A nanobody against a pilus assembly protein

The target was a pilus assembly protein from Enterobacteriaceae.

Target sequence: MAFRLWQTGLHIQQDQVVIIALEHVRSRWSLRRWWQIPLVSGIVQQGQIIHLDALADALREWRRELPIQHCVRIAFPASKTLQKTLSRPALRLRESEQVEWITHSMAQSLDMEPETLCFDYLEHAHENLYCVTAARHHDVNLLSRLAKMLRLHLSAITPDASALQGFLPWLSAEEQCLAWYHGERWLWATRSAWGSCSTADAPSASQLASTLSYSSEQVVQCTAQAIATPHLDPWCTLSFQQPPLPACSDAFAVALGLALGER

Starting nanobody, numbered sequentially along the chain: QVQLVESGGGLVQAGGSLRLSCAASGFDVYLDLMAWYRQAPGKEREWVAAIEPGGGSTRYADSVKGRFTISRDNAKNTVYLQMNSLKPEDTAVYYCNVNRNDANLGLNQYWGQGTQVTVSA

The predicted pose of the binder on its target:
């Protein structure tokens, strides 16, 4: 008996929730199911969950369709994160001391109370650096509460731009950055970094590339639309795609990236 | 307060060299993405070179690859642009830039005043 786990990516958008379930067998990705669940106006505004109970209610029918064994990753808005690189102290710290030091350093840098932050970090010991991602505890906790209300087996809460890193294996060596346009924002990802950018600040992919200090050819748009600039269809990553597919296929890019994410 | 001050611009003949400096204050150049941009008269500002935080991976626009080198001196909190084999097309105001993630969970770009580079035929 093979243990097969559905890797499920869930992306809450302003007007809908999009969800992808993938199965990974012998290094190949197969689409199991997709869902596109409309939301009543006002439940979500500009990446903020305004009405948590209404959101949970909208997802209850979907939840009943999940198997008993499942694994869900939920996107978090990259625009509500702060990423900073910190110098590591020369003296080696215990893990609890590292966490405390990072927390106070981030809080001081942000002019915020330490108790309101949660964070994740990567240590680059040979460069004496921490790469830190911080968010407000309240905002992350809303997603944890949603998962609890729906009895989901939540494996990760992942920044939406970071989810795009799941597509990077499909880029050529010259292609360094994947960018996805949605809702007046760009999400972008490279092997080492990710973020978001308002389209007011970067109206085109070329201007986004310049803002990120890349040449235009190094930035690939994540879209199924045929365009002249370098692009990657997010659905091309799947070995099997049984029709019918969703009409708004680009809307699923983050959910796909979450589901593709290793572990 | 973040400040960037460029220096080292001037007039040079084609084939010559210049070294630009960007003295930074209010942050550590080792910890943030530092870049050079330029703007020629009547053109949009364009990216030239970048150096990543930490280990300092560098990137260059195609028009300057092999001729320009970005570097930094962490002790002096200064970023450099070594420009060799200069061409008249390199004539522009050169700007130092940092992208920082500051308060309010937003990305902010900071710019210097610029330094003029003029390359005569």
């Amino acid at each position: 008996m093979a243990f097969r786990l559905w890797q499920t990516g869930l992306h809450i958008q302003q007007d809908q929730v999009v969800i992808i379930a993938l199965e990974h067998v012998r290094s190949r990705w197969s689409l199991r199911r997709w869902w596109q669940i409309p939301l009543v106006s006002g439940i979500v505004q500009q990446g903020q969950i305004i009405h948590l109970d209404a959101l949970a209610d909208a997802l209850r029918e979907w939840r009943r369709e999940l198997p008993i064994q499942h694994c869900v990753r939920i996107a978090f808005p990259a625009s509500k994160t702060l990423q900073k690189t910190l110098s590591r102290p020369a003296l080696r710290l215990r893990e609890s001391e590292q966490v405390e030091w990072i927390t106070h350093s981030m809080a001081q840098s942000l002019d915020m109370e330490p108790e309101t932050l949660c964070f994740d970090y990567l240590e680059h010991a040979h460069e004496n650096l921490y790469c830190v991602t911080a968010a407000r505890h309240h905002d992350v906790n809303l997603l944890s509460r949603l998962a609890k209300m729906l009895r989901l087996h939540l494996s990760a809460i992942t920044p939406d731009a970071s989810a795009l890193q799941g597509f990077l294996p499909w880029l050529s060596a010259e292609e360094q950055c994947l960018a996805w346009y949605h809702g007046e924002r760009w999400l972008w990802a490279t092997r080492s970094a990710w973020g978001s950018c308002s389209t007011a600040d970067a109206p085109s992919a070329s201007q986004l590339a310049s803002t990120l200090s890349y040449s235009s050819e190094q930035v690939v748009q994540c879209t199924a639309q045929a365009i002249a600039t370098p692009h990657l269809d997010p659905w091309c990553t799947l070995s099997f795609q049984q029709p019918p597919l969703p009409a708004c296929s680009d809307a699923f890019a983050v959910a796909l990236g979450l589901a593709l994410g290793e572990r | 307060q973040v400040q960037l001050v460029e220096s080292g611009g001037g007039l040079v003949q084609a084939g010559g060299s210049l070294r630009l400096s960007c003295a930074a204050s209010g942050f550590d150049v080792y910890l943030d993405l530092m870049a050079w941009y330029r703007q020629a008269p009547g053109k949009e500002r364009e990216w030239v070179a970048a150096i990543e935080p930490g280990g300092g991976s560098t990137r260059y626009a195609d028009s300057v690859k092999g001729r320009f080198t970005i570097s930094r001196d962490n002790a002096k909190n200064t970023v450099y642009l070594q420009m060799n084999s200069l061409k008249p097309e390199d004539t522009a105001v050169y700007y130092c830039n940092v992208n920082r993630n500051d308060a309010n969970l937003g990305l902010n770009q900071y710019w210097g005043q610029g330094t003029q580079v003029t390359v005569s035929a």

The structures and binding outcomes described here were all computed, and none rests on an experimental measurement.

The first candidate carried Gly54Tyr in CDR2, where the glycine had only grazed the target's Glu127 and Leu129. With this edit included, the binder was predicted to fall far short of the starting design, which stayed the current lead. The variant could not be placed reliably on the target. Glycine takes little room and permits unusual backbone angles, so an aromatic ring may have crowded the site or distorted the loop.

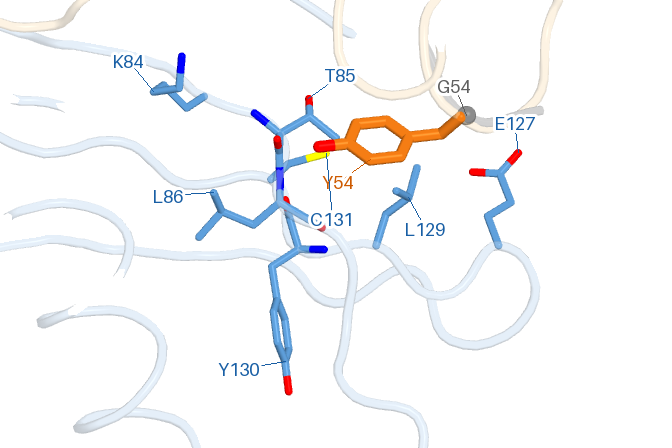
Gly54Tyr laid onto the earlier pose near target Glu127 and Leu129, with the old residue gray, the new one orange and target residues blue. In every panel, a dashed line is a polar contact in that particular model; the description keeps to bonds found in a majority of the models.

The next candidate combined Tyr30Asp in CDR1, Gly54Gln in CDR2 and Leu105Asp in CDR3. Tyr30 had hydrogen-bonded to the backbone of target Glu127 and rested against Leu129. Gly54 lay at the edge of the same pair, and Leu105 brushed target Thr81 and Leu82. The predicted affinity conferred by these edits trailed that of the current lead by a wide margin. No dependable pose emerged. A short, charged aspartate would be a poor substitute for a ring lying on leucine, but the loss could not be assigned to any one edit.

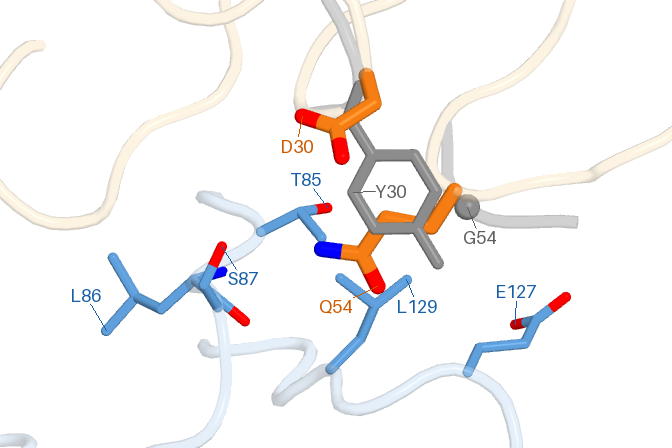
Gly54Gln and Tyr30Asp laid onto the earlier pose, with target Thr85, Glu127 and Leu129.

Gly55Asn altered a CDR2 glycine whose backbone had hydrogen-bonded to target Glu127. The variant's modelled engagement with the target remained about steady, and the edit was not kept. Asn55 leaned on Glu127 without that bond, while binder Asn99 gained a hydrogen bond to the backbone of target Thr211. The changes may have roughly cancelled.

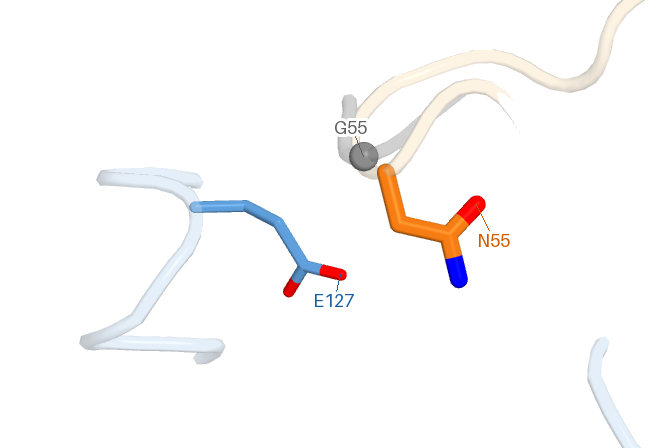
Gly55Asn beside target Glu127.

The Leu33Arg variant was built from the current lead by replacing a CDR1 leucine in faint contact with target Leu212 and Ser213. It was predicted to be much the weaker binder, and its position on the target was uncertain. Arginine is long and needs water or polar partners around its charge, which this spot may not have supplied.

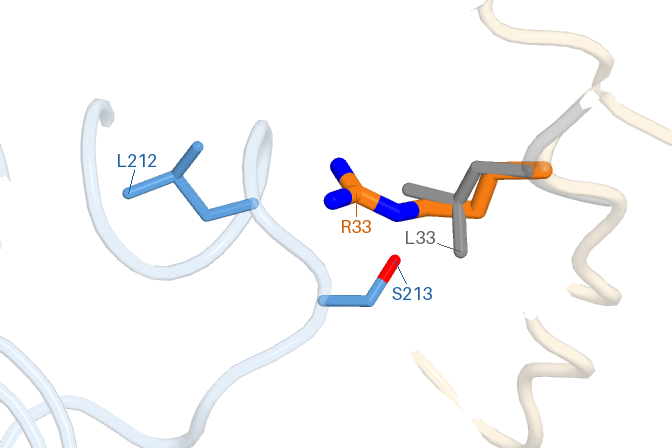
Leu33Arg beside target Leu212 and Ser213.

Asn99Ser shortened a CDR3 residue that had just reached target Thr211. As a variant of the current lead, it was computed to be a far weaker binder, with no well-defined pose. So slight a contact did not explain the loss. The asparagine amide may instead have helped to hold CDR3 in shape.

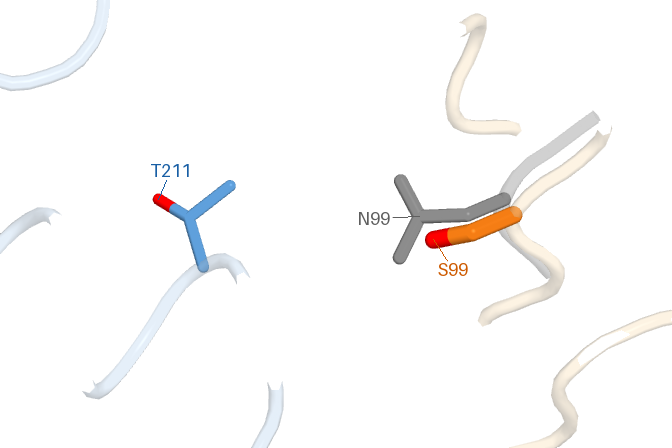
Asn99Ser laid onto the earlier pose near target Thr211.

Leu105Tyr replaced the CDR3 leucine that skimmed target Thr81 and Leu82. With the tyrosine included, the binder was expected to outbind the current lead, and the edit was carried forward. Tyr105 lay against target Lys80, Thr81 and Leu82. Its broad ring probably covered surface that leucine had only approached, and its hydroxyl would suit partly polar surroundings.

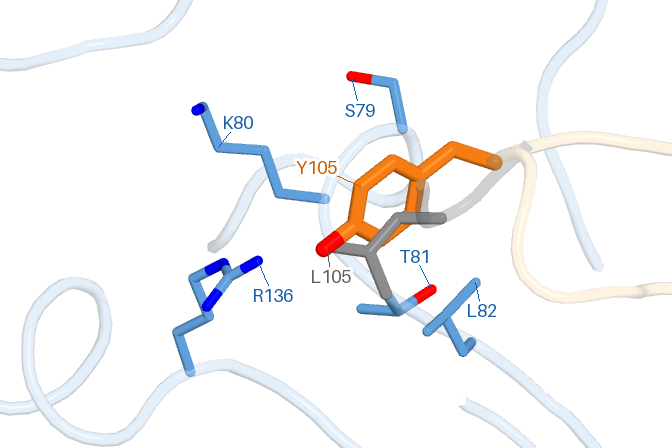
Leu105Tyr with target Lys80, Thr81, Leu82 and Arg136.

Another candidate joined Leu31Ile and Leu33Ile in CDR1 with Ala50Asn in CDR2. Leu31 had rested on target Thr85 and Leu86, Leu33 had lightly met target Leu212 and Ser213, and Ala50 had grazed that same serine. The computed affinity conferred by the set fell far below that of the current lead, and no trustworthy pose was found. Isoleucine branches closer to the backbone than leucine, and asparagine is larger and more polar than alanine, so any of these edits could have upset the fit.

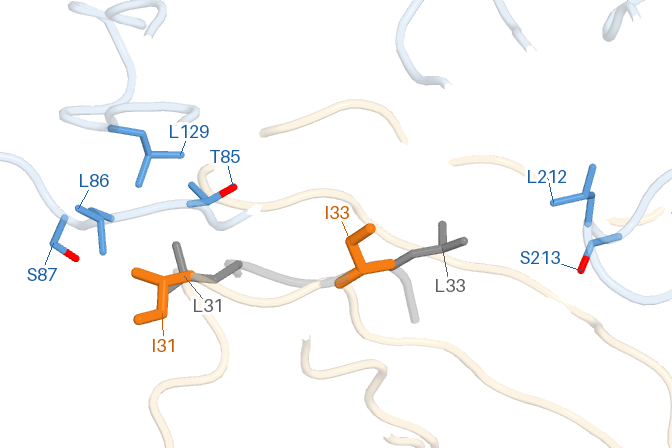
Leu31Ile and Leu33Ile with target Thr85, Leu86, Leu212 and Ser213.

Leu107Tyr changed a CDR3 leucine in marginal contact with target Trp188 and Leu212. The variant's engagement with the target was predicted to stay much the same, and the current lead was retained. Tyr107 settled against Trp188, but binder Asn101 lost a hydrogen bond to the backbone of target Gln83. The aromatic contact may have done no more than pay for that bond.

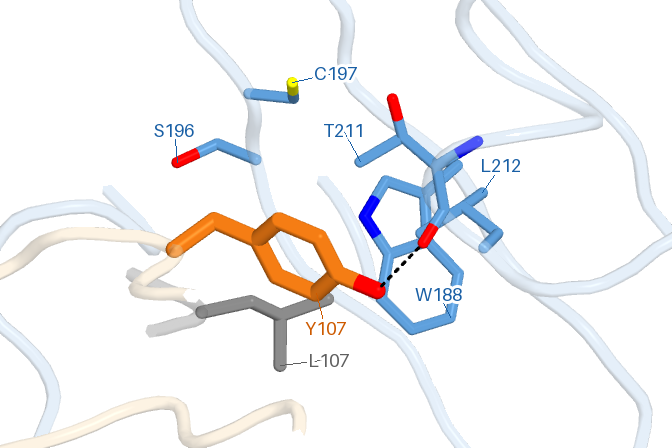
Leu107Tyr with target Trp188, Thr211 and Leu212.

The Ala35Pro variant was built from the current lead at the end of CDR1, where alanine had made glancing contact with target Ser213. It was predicted to be the stronger binder and became the current lead. Proline made no more contact than alanine, but the nanobody shifted on the target. In the binder's framework, Tyr37 gave up its hydrogen bond to target Ser213 and made one to the backbone of Thr211. Binder Trp47 gained a hydrogen bond to Ser213 and traded its contact with target Ser215 for one with Ser210. The rigid proline ring therefore seemed to act indirectly, by changing how the neighboring framework sat.

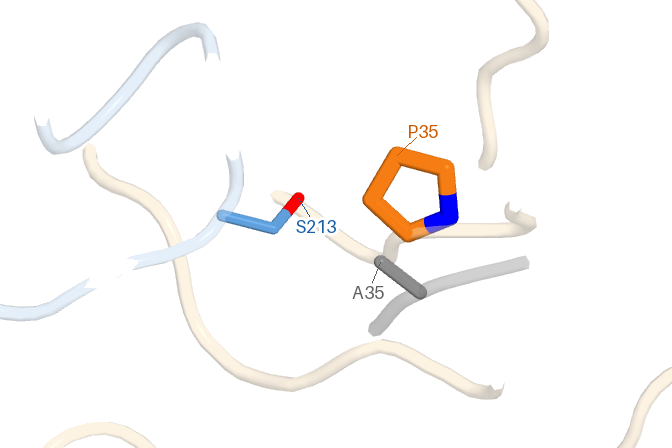
Ala35Pro beside target Ser213.

Asn101Ala, Leu107Tyr and Gln109Arg were then made together in CDR3. Asn101 had lain against target Leu82, while Leu107 and Gln109 had no lasting contact with the target. As a variant of the current lead, this candidate was a stronger binder in the predictions, and all three edits were carried forward.

The pose shifted again. Ala101 kept the Leu82 contact and hydrogen-bonded through its backbone to target Lys84. Tyr107 met Leu82 and bonded to the backbone of target Gln83, while Arg109 only grazed target Thr211. Binder Tyr105 gained contact with Leu82 and a bond to the backbone of target Lys80, and binder Arg59 came against target Ser213, although binder Ala103 let go of target Gln83 and Ser196. The loop appeared to have gathered around the hydrophobic Leu82. No single edit could be credited, and Leu107Tyr alone had made little difference in an earlier design.

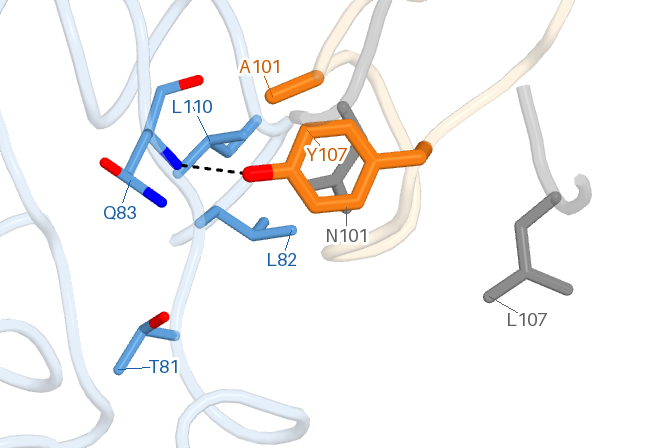
Asn101Ala and Leu107Tyr with target Thr81, Leu82, Gln83 and Leu110.

Ala101His replaced the alanine that touched target Leu82 and bonded through its backbone to Lys84. With histidine included, the binder was predicted to underperform the current lead by a large margin. His101 still touched Leu82 and now bonded to the backbone of target Gln83, but the Lys84 bond was gone. Binder Tyr105 also lost its bond to target Lys80 and its contacts with Met112 and Leu117. The bulkier side chain probably displaced the loop, at more cost to its neighbors than its own new bond repaid.

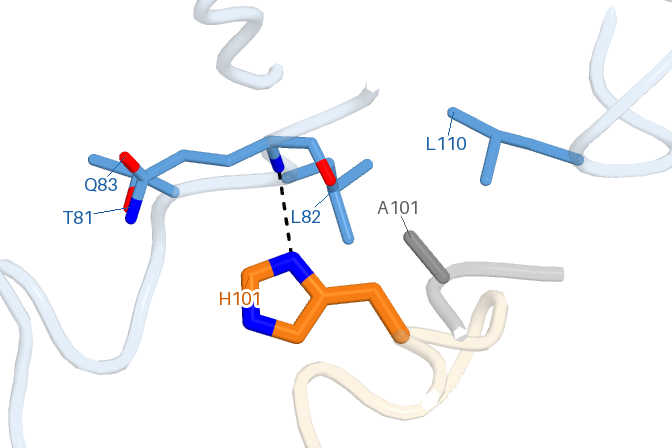
Ala101His with target Thr81, Leu82, Gln83 and Leu110.

The following candidate combined Gly54Glu in CDR2 with Ala101Asp and Arg109His in CDR3. Gly54 had skirted target Glu127 and Leu129, Ala101 had engaged target Leu82 and Lys84, and Arg109 had brushed target Thr211. The modelled affinity conferred by these edits lagged far behind that of the current lead, and the complex had no reliable arrangement. A carboxylate near Glu127 could have been repelled, and another would be costly to bury against Leu82, but the edits were not tested separately.

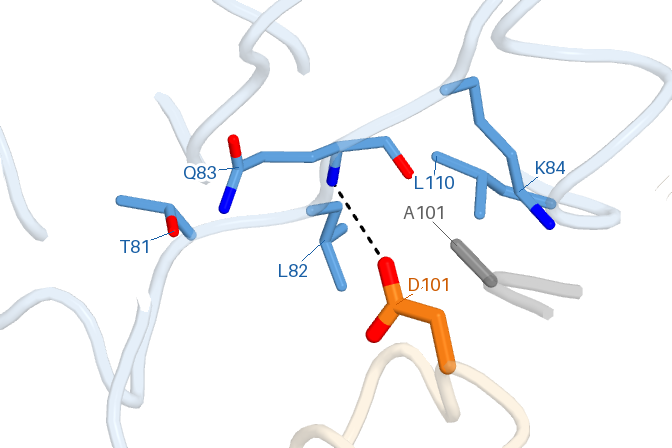
Ala101Asp with target Leu82, Gln83 and Lys84.

Asn104Arg changed a CDR3 residue on the fringe of target Leu110. The variant's computed engagement with the target held roughly level, and the edit was not adopted. Arg104 found no steady partner, perhaps because it faced solvent. Binder Ala101 gained contact with target Lys84, whereas binder Arg59 stopped resting on target Ser213, and binder Tyr105 lost its bond to target Lys80 and its contact with Leu82. These changes did not readily explain the even result.

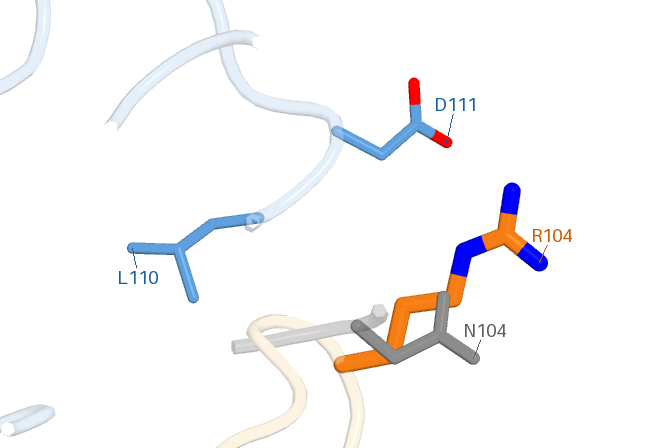
Asn104Arg near target Leu110 and Asp111.

A variant bearing Leu31Phe in CDR1 and Asp102Glu and Tyr107Leu in CDR3 was built from the current lead. Leu31 had rested on target Thr85, Asp102 had just reached target Ser109 and Leu110, and Tyr107 had lain on target Leu82 while bonding to the Gln83 backbone. It was predicted to be by far the weaker binder. Phe31 spread across target Thr85, Leu86, Ser87 and Leu129, but Glu102 only grazed Leu82 and Leu107 made no stable contact. Binder Tyr105 lost its bond to target Lys80 and its contact with Met112, and binder Arg59 no longer rested on target Ser213. A loosened CDR3 plausibly outweighed the wider CDR1 contact, although the phenylalanine itself could also have done harm.

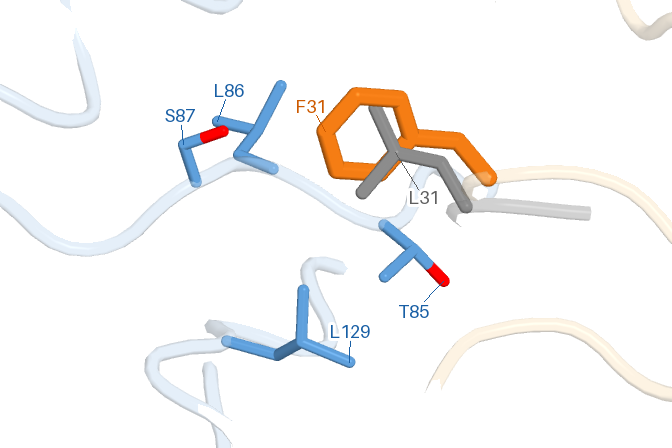
Leu31Phe with target Thr85, Leu86, Ser87 and Leu129.

The best design overall carried Ala35Pro, Asn101Ala, Leu105Tyr, Leu107Tyr and Gln109Arg. It was predicted to bind far better than the starting nanobody, and its interface was modelled with confidence.

Final sequence: QVQLVESGGGLVQAGGSLRLSCAASGFDVYLDLMPWYRQAPGKEREWVAAIEPGGGSTRYADSVKGRFTISRDNAKNTVYLQMNSLKPEDTAVYYCNVNRADANYGYNRYWGQGTQVTVSA

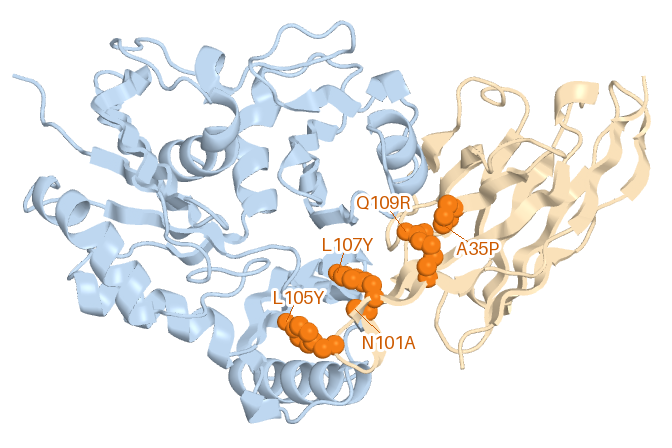
The whole final complex, with the target pale blue, the binder pale orange and the side chains that differ from the start as orange spheres.

Against this target, the predictions favored a CDR3 that surrounded target Leu82 and hydrogen-bonded to the nearby backbone, a double task well suited to tyrosine. In the final design, binder Tyr105 lay against target Leu82, Met112, Leu117, Ala135 and Arg136 and bonded to the backbones of Lys80 and Arg136. A second tyrosine at binder position 107, reaching target Leu82 and Gln83, was favored in company with a small alanine at 101 and arginine at 109. The binder's Tyr37, Trp47 and Arg59 offered large side chains able to hydrogen-bond along the target's Ser210 to Tyr214 stretch, apparently seated better with proline at 35. Binder Tyr30 and Gly55 held target Glu127, and binder Leu31 covered target Thr85. Like charges remained close between binder Asp62 and target Glu217, and between binder Arg100 and target Lys84, but neither pairing was tested.

The predictions disfavored tyrosine in place of binder Gly54, arginine at 33, serine at 99 and histidine at 101. Every candidate that introduced an acidic side chain also fared poorly, though always with other edits present. Light contact was no sign that a position was free to change, and the favored designs were those in which a new side chain fitted while the surrounding interface held together.